# Designing a minibinder for a Sutterellaceae head-tail connector protein

Target, the head-tail connector protein from Sutterellaceae: MSDYKSNPLVSVKELCDYVRCEPGIDDDLLSSLALAATGQCQHYVTREELTVGGTDGGKFPAITEPQFAQIQLWIKAHVAYWYNHRESAGQKLEIQPSVKYLLDSVRTYD

Starting binder: SEKELEERLKRLERELRWSETAISKTKKAMRNTEKMLKSGRISEEFFEYIMELLKDYLEWLKKTKREIREEIKEVKRELKEVRS

All structures and outcomes here are computed predictions rather than measurements, so real binding may differ.

## Design 1: S19Q, A22T, M36K, I50Y

The starting binder is the first parent sequence. How does it respond to three replacements in helix 1 and one in helix 2?

Result: The predicted effect is strongly negative. In the parent sequence, binder I50 rests against target L33 and W82, M36 against target D28 and L29, and S19 and A22 meet target K5. The variant cannot be placed reliably, so crowding by the larger tyrosine is only one possible cause.

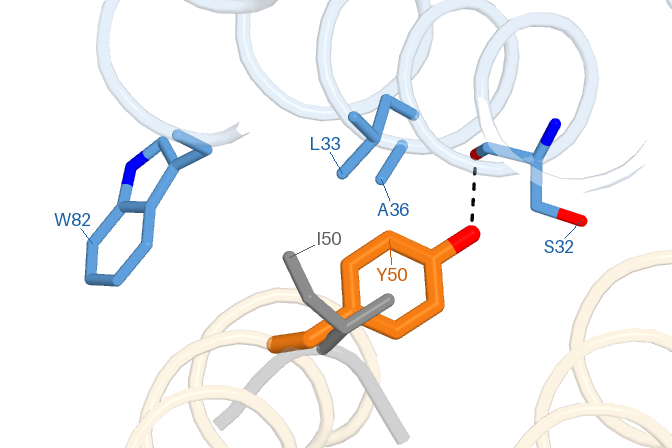
I50Y near target S32, L33, A36 and W82, with the old side chain gray, the new one orange and target residues blue. Dashes in these pictures mark polar contacts in a single prediction; the description keeps to bonds found in a majority of the models.

## Design 2: R41N, Y49K

What happens when the binder's loop loses an arginine and helix 2 trades a ring for lysine?

Result: Predicted affinity is much lower. Binder R41 originally forms a salt bridge with target D26, while Y49 lies against target W82, L93 and E94. No dependable complex emerges, but lysine is plausibly a poor substitute on that largely nonpolar patch.

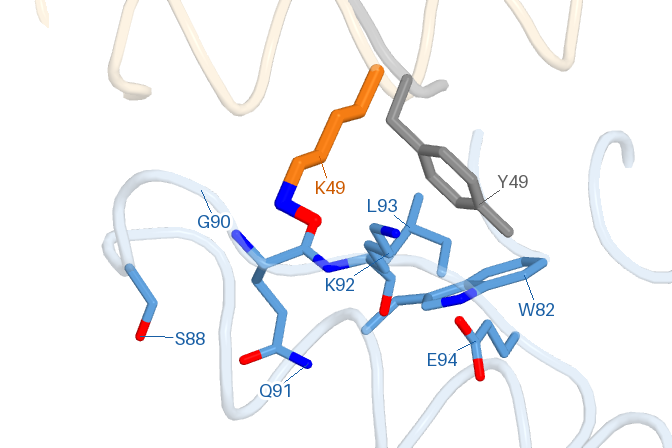
Y49K beside target W82, L93 and E94.

## Design 3: E45A, Y49W

How does helix 2 fare with a smaller side chain at 45 and a larger ring at 49?

Result: This design is expected to be a weaker binder. Alanine cannot reproduce the hydrogen bond from binder E45 to the backbone of target G90, and tryptophan may be too bulky beside target W82. The new arrangement is too uncertain to confirm either idea.

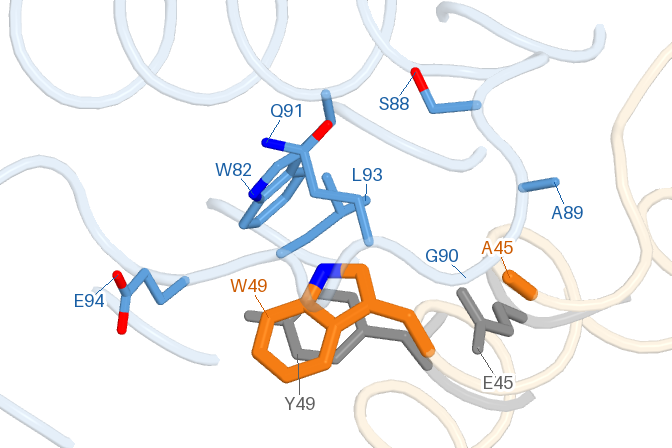
Y49W and E45A with target W82, G90 and L93.

## Design 4: A22N, R41K

What follows from an amide in helix 1 and a loop replacement that keeps its positive charge?

Result: The predicted effect is negative. Binder A22 sits against target K5 and S6 in the parent sequence, and R41 reaches target D26 and the backbone of I25. With the variant's position unresolved, these contacts do not reveal which replacement matters.

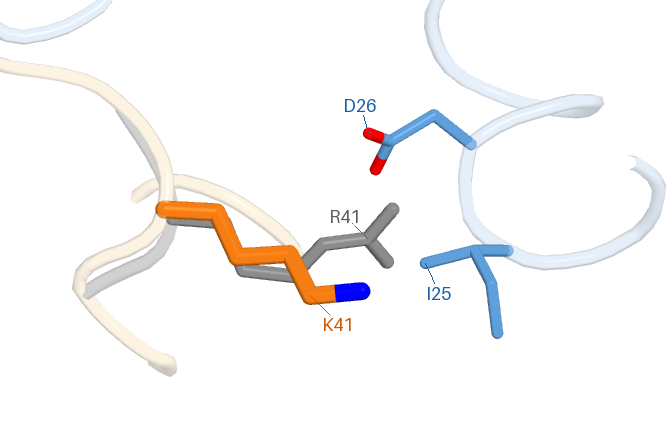
R41K near target I25 and D26.

## Design 5: R14K, S43T

Do two conservative replacements, in helix 1 and the loop, make a difference?

Result: Predicted affinity is lower. Binder R14 has no consistent partner here, whereas S43 hydrogen-bonds to the backbones of target R86 and S88. Threonine's extra methyl group might disturb that close approach, although there is no trustworthy structure to check.

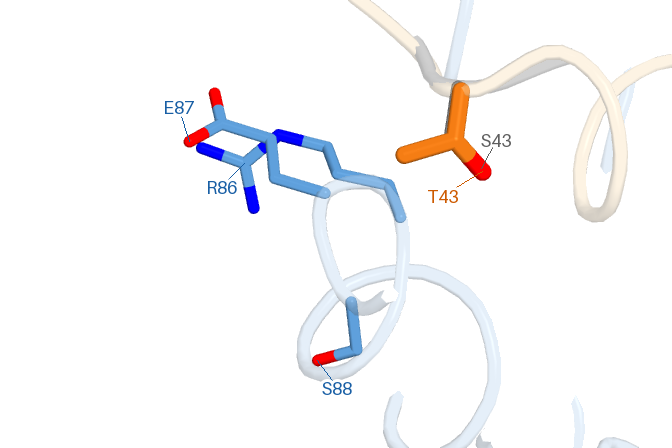
S43T alongside target R86, E87 and S88.

## Design 6: S43T, E45N

What if the same loop threonine comes with an asparagine early in helix 2?

Result: A weaker binder is again expected, with no clear placement on the target. Binder S43 and E45 both originally bond to the target's backbone between R86 and G90. The repeated loss casts suspicion on threonine, but it never appears alone.

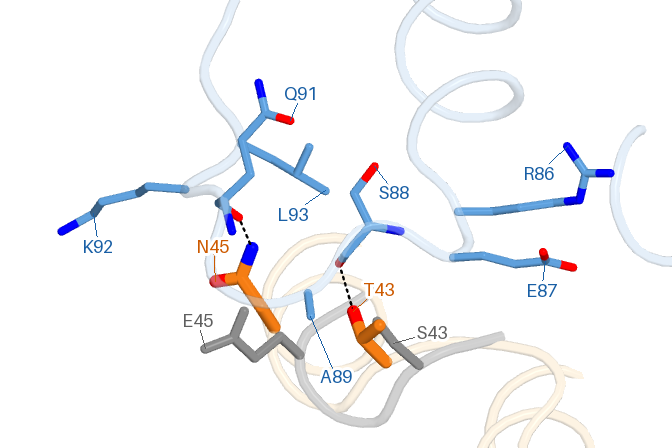
S43T and E45N near target R86, E87, S88 and A89.

## Design 7: E15S, F46W

How does removing an acid from helix 1 combine with enlarging a ring in helix 2?

Result: The predicted effect is large and negative. In the parent sequence, binder E15 bonds to target Y4 and K5, and F46 nestles among target L33, W82, R86 and L93. Tryptophan may overfill that space, though the model gives no reliable view of it.

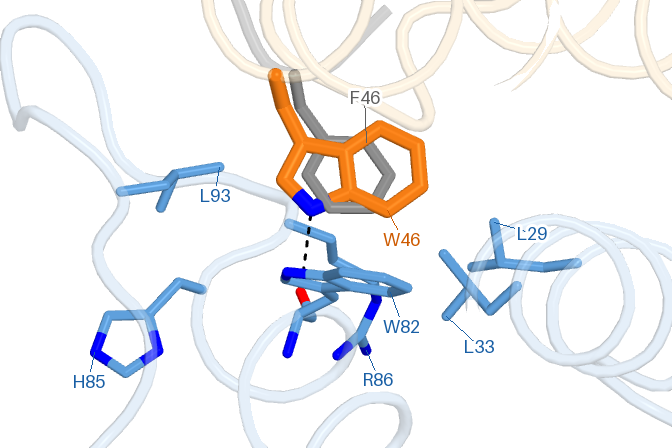
F46W among target L33, W82, R86 and L93.

## Design 8: S19R, L53E

What comes of adding a positive charge to helix 1 and a negative one to helix 2?

Result: The design is expected to be a much weaker binder. Binder S19 originally hydrogen-bonds to target K5, and L53 touches target A36, Q40 and W82. The new contacts are uncertain, but arginine could repel target K5, and glutamate may suit this acidic target poorly.

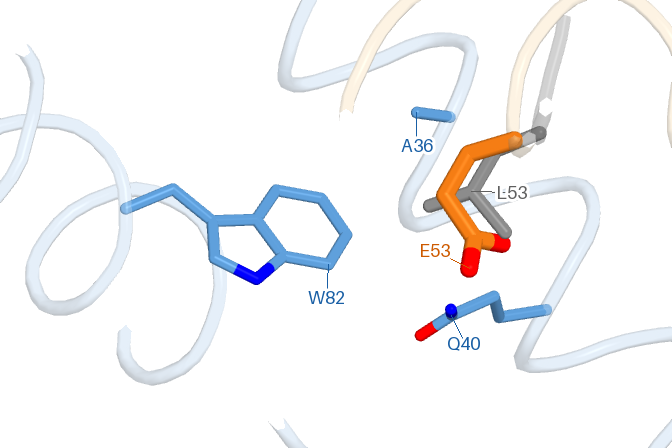
L53E with target A36, Q40 and W82.

## Design 9: F46Y, Y49M

In helix 2, one ring gains a hydroxyl and another gives way to methionine. What is the effect?

Result: Modelled affinity is far lower, and the starting binder remains the parent sequence. Both original rings lean on target W82, so changing them together may disrupt a shared nonpolar fit. Without a credible complex, this remains an inference.

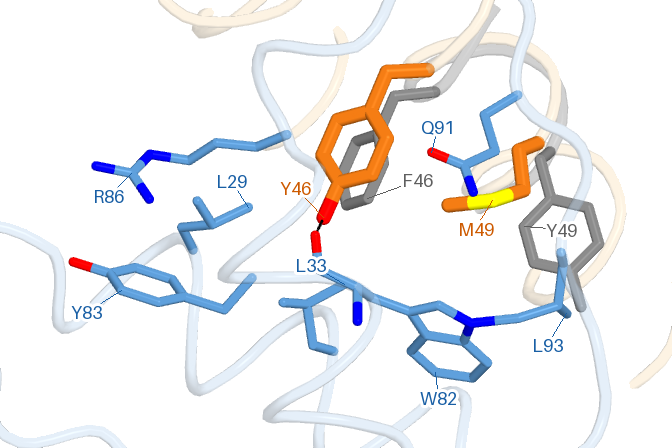
F46Y and Y49M around target L33, W82 and L93.

## Design 10: L53K, T64S

How does helix 2 respond to lysine in place of leucine and serine in place of threonine?

Result: The predicted effect is strongly positive, and this design becomes the parent sequence. Binder K53 keeps contact with target Q40 but gives up leucine's contacts with A36 and W82. Binder S64 only grazes target E48, which threonine had hydrogen-bonded. Elsewhere, binder T33 gains a hydrogen bond to target S32, and R41 a salt bridge to target D28. Lysine's charge may complement the acidic target, but the local contacts do not explain so large a gain, and neither replacement can be credited alone.

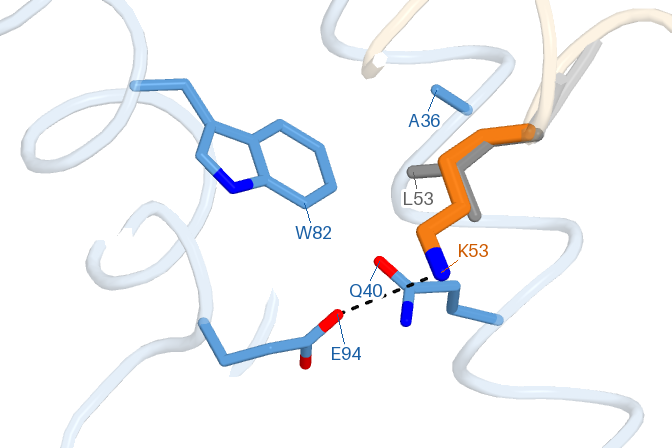
L53K near target A36, Q40, W82 and E94.

## Design 11: R11G, Y49F

What happens with a glycine in helix 1 and no hydroxyl on the ring at 49?

Result: Predicted affinity is about the same, so the parent sequence stays. Binder F49 still lies against target W82 and L93, losing the hydrogen bond that tyrosine makes to target E94. Binder position 11 has no lasting contact either way. The ring therefore seems to matter more than its hydroxyl.

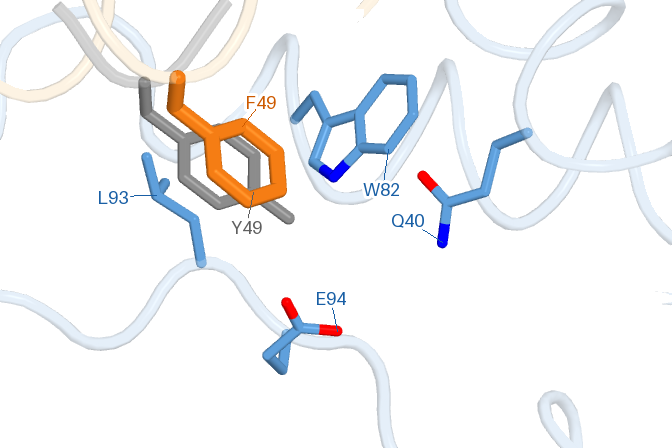
Y49F beside target W82, L93 and E94.

## Design 12: K25T, T26F, E45K, Y49E

How do neighboring replacements in helix 1 combine with two charge changes in helix 2?

Result: A much weaker binder is predicted, and its position on the target is unclear. In the parent sequence, binder K25 and E45 bond to the backbones of target S6 and G90, respectively, while T26 brushes target L35. Putting glutamate in place of the ring beside target W82 and L93 is one plausible cost.

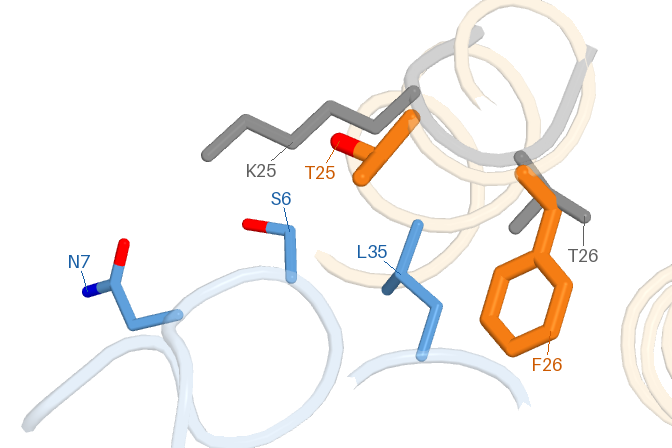
K25T and T26F near target S6, N7 and L35, with the variant overlaid on the parent sequence's pose.

## Design 13: E15L, T21N, K25Q, Y49F

What if Y49F is accompanied by three uncharged replacements in helix 1?

Result: Predicted affinity is higher, and all four replacements enter the parent sequence. Binder F49 retains the contacts with target W82 and L93. Helix 1 loses hydrogen bonds to target Y4 and S6, and its new residues touch the target only lightly. Meanwhile, binder K53 reaches target W82, and S64 bonds to target E48. Removing the binder's acid near target E48 and E49 may relieve repulsion, though that replacement is not isolated.

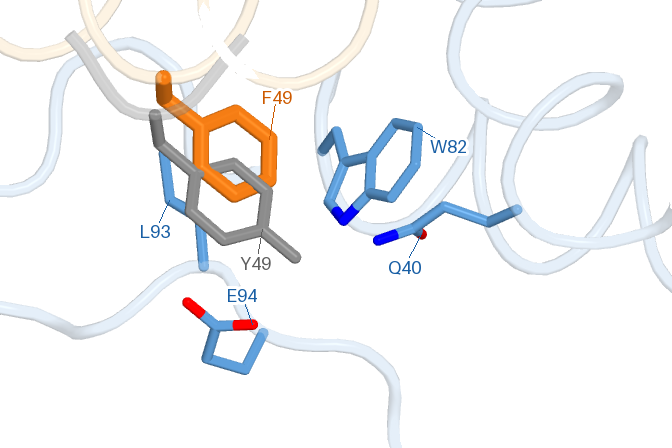
Y49F with target Q40, W82, L93 and E94.

## Design 14: Q25Y, F49W, Y57E, W60F

What is the effect of adding a ring to helix 1 while replacing three in helix 2?

Result: The predicted effect is strongly negative. The binder shifts, with Y25 settling against target K5, S6, P8 and L35, and W49 still on target W82 and L93. Binder E57 loses tyrosine's contacts with target L35 and Q42, and F60 loses tryptophan's with target H43 and E48. Thinner packing along helix 2 may outweigh the additions in helix 1.

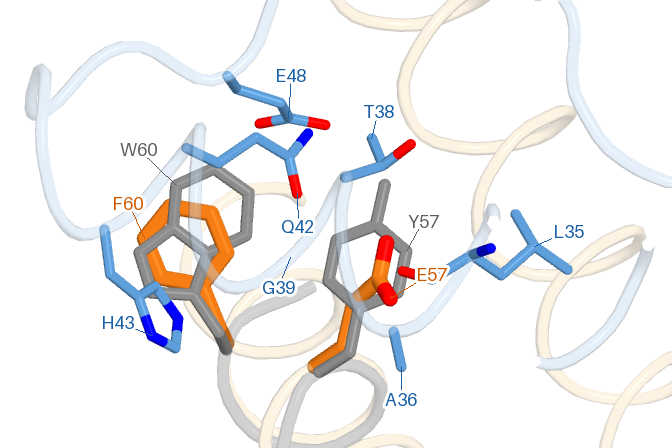
Y57E and W60F near target L35, G39, Q42, H43 and E48.

## Design 15: W18Y, S19N

How does helix 1 fare with tyrosine and asparagine side by side?

Result: This design is expected to be a stronger binder and becomes the parent sequence. Whereas binder W18 rests on target K5 and S6, Y18 lies along target E48, E49 and T51 and hydrogen-bonds to the backbones of E48 and L50. Binder N19 bonds to target E48, where serine had no regular partner, and binder R14 gains a salt bridge to target E49. Together, the new hydrogen-bond donors appear to anchor helix 1 to this acidic loop.

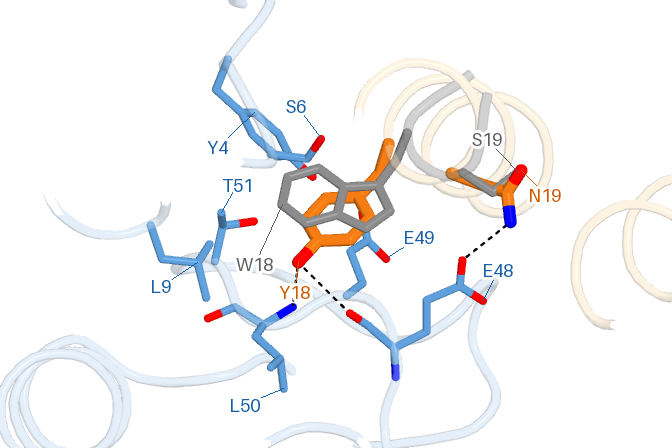
W18Y and S19N beside target E48, E49, L50 and T51.

## Design 16: Y18K, T33Q

What follows when helix 1 takes a lysine at 18 and a longer polar side chain at 33?

Result: Computed affinity is lower. Binder K18 forms a salt bridge with target E49 but lacks tyrosine's packing and backbone bonds. Binder Q33 loses threonine's hydrogen bond to target S32, and the bond from binder A29 to that serine also disappears. Charge pairing apparently cannot make up for the combined losses.

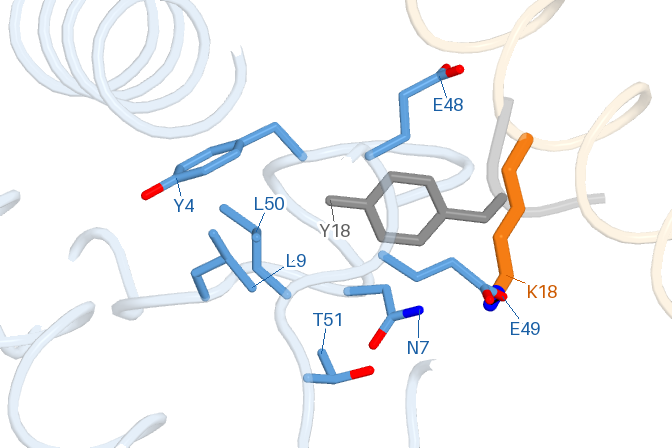
Y18K near target E48, E49, L50 and T51.

## Design 17: A22Q, R41N

How do new amides in helix 1 and the loop affect the design?

Result: The predicted effect is roughly neutral, and neither replacement is kept. Binder N41 loses arginine's salt bridges to target D26 and D28, while Q22 meets target P8, where alanine only skimmed N7. Either those salt bridges contribute little here or new contacts offset their loss.

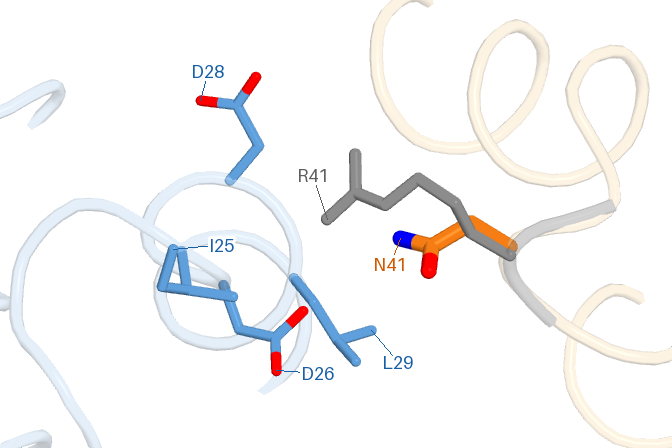
R41N with target I25, D26, D28 and L29.

## Design 18: R11E, N32S, R41M, L54K

What happens when replacements span both helices and the loop, three of them altering charge?

Result: Predicted affinity is much lower, so the parent sequence stands. Binder M41 touches target L29 instead of pairing with D26 and D28. Binder K54 bonds to target S32, abandoning leucine's packing against L35 and A36. Binder E11 and S32 make less contact than their predecessors, and binder L12 and L15 lose contacts with the target's acidic loop. Lost nonpolar packing may contribute, but the causes cannot be separated.

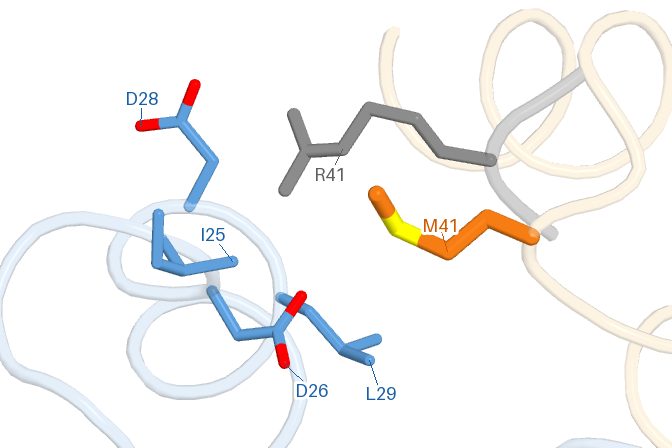
R41M beside target D26, D28 and L29.

## The resulting binder

Design 15 is the best overall and is expected to be a much stronger binder than the start. It carries E15L, W18Y, S19N, T21N, K25Q, Y49F, L53K and T64S.

Final sequence: SEKELEERLKRLERLLRYNENAISQTKKAMRNTEKMLKSGRISEEFFEFIMEKLKDYLEWLKKSKREIREEIKEVKRELKEVRS

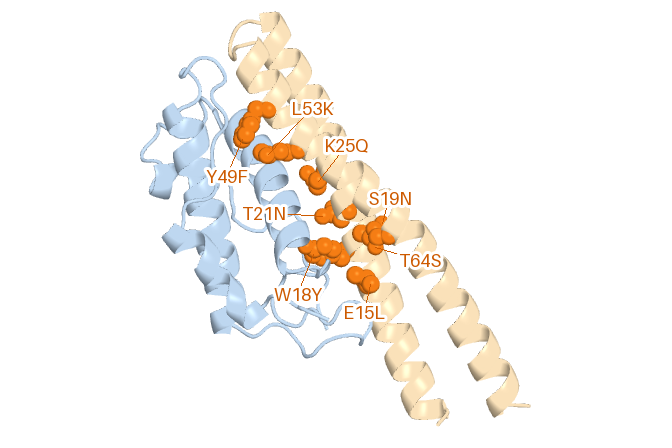
The whole final complex, with the target pale blue, the binder pale orange and side chains that differ from the start as orange spheres.

## What this target wants from a binder

The predictions favor a largely nonpolar face on binder helix 2: phenylalanines at 46 and 49 against target W82, and aliphatic I50 and L54 against target L33, L35 and A36. Tyrosine also serves at 49. Further along, they favor lysine at 53 beside target Q40, large rings at 57 and 60 against target Q42, and a small hydroxyl side chain at 64 near target E48.

On binder helix 1, the favored combination is uncharged L15 with the hydrogen-bond donors Y18 and N19, facing the target's loop from E48 to T51. Compact binder residues A29 and T33 suit target S32. Binder R41 pairs with target D26 and D28, though it appears replaceable in some settings.

The predictions disfavor designs with larger rings at binder positions 46 or 49, tyrosine at 50, charges at 49, 54 or 57, glutamate at 53, lysine at 18 or threonine at 43. Because every design combines replacements, each of these preferences is an inference.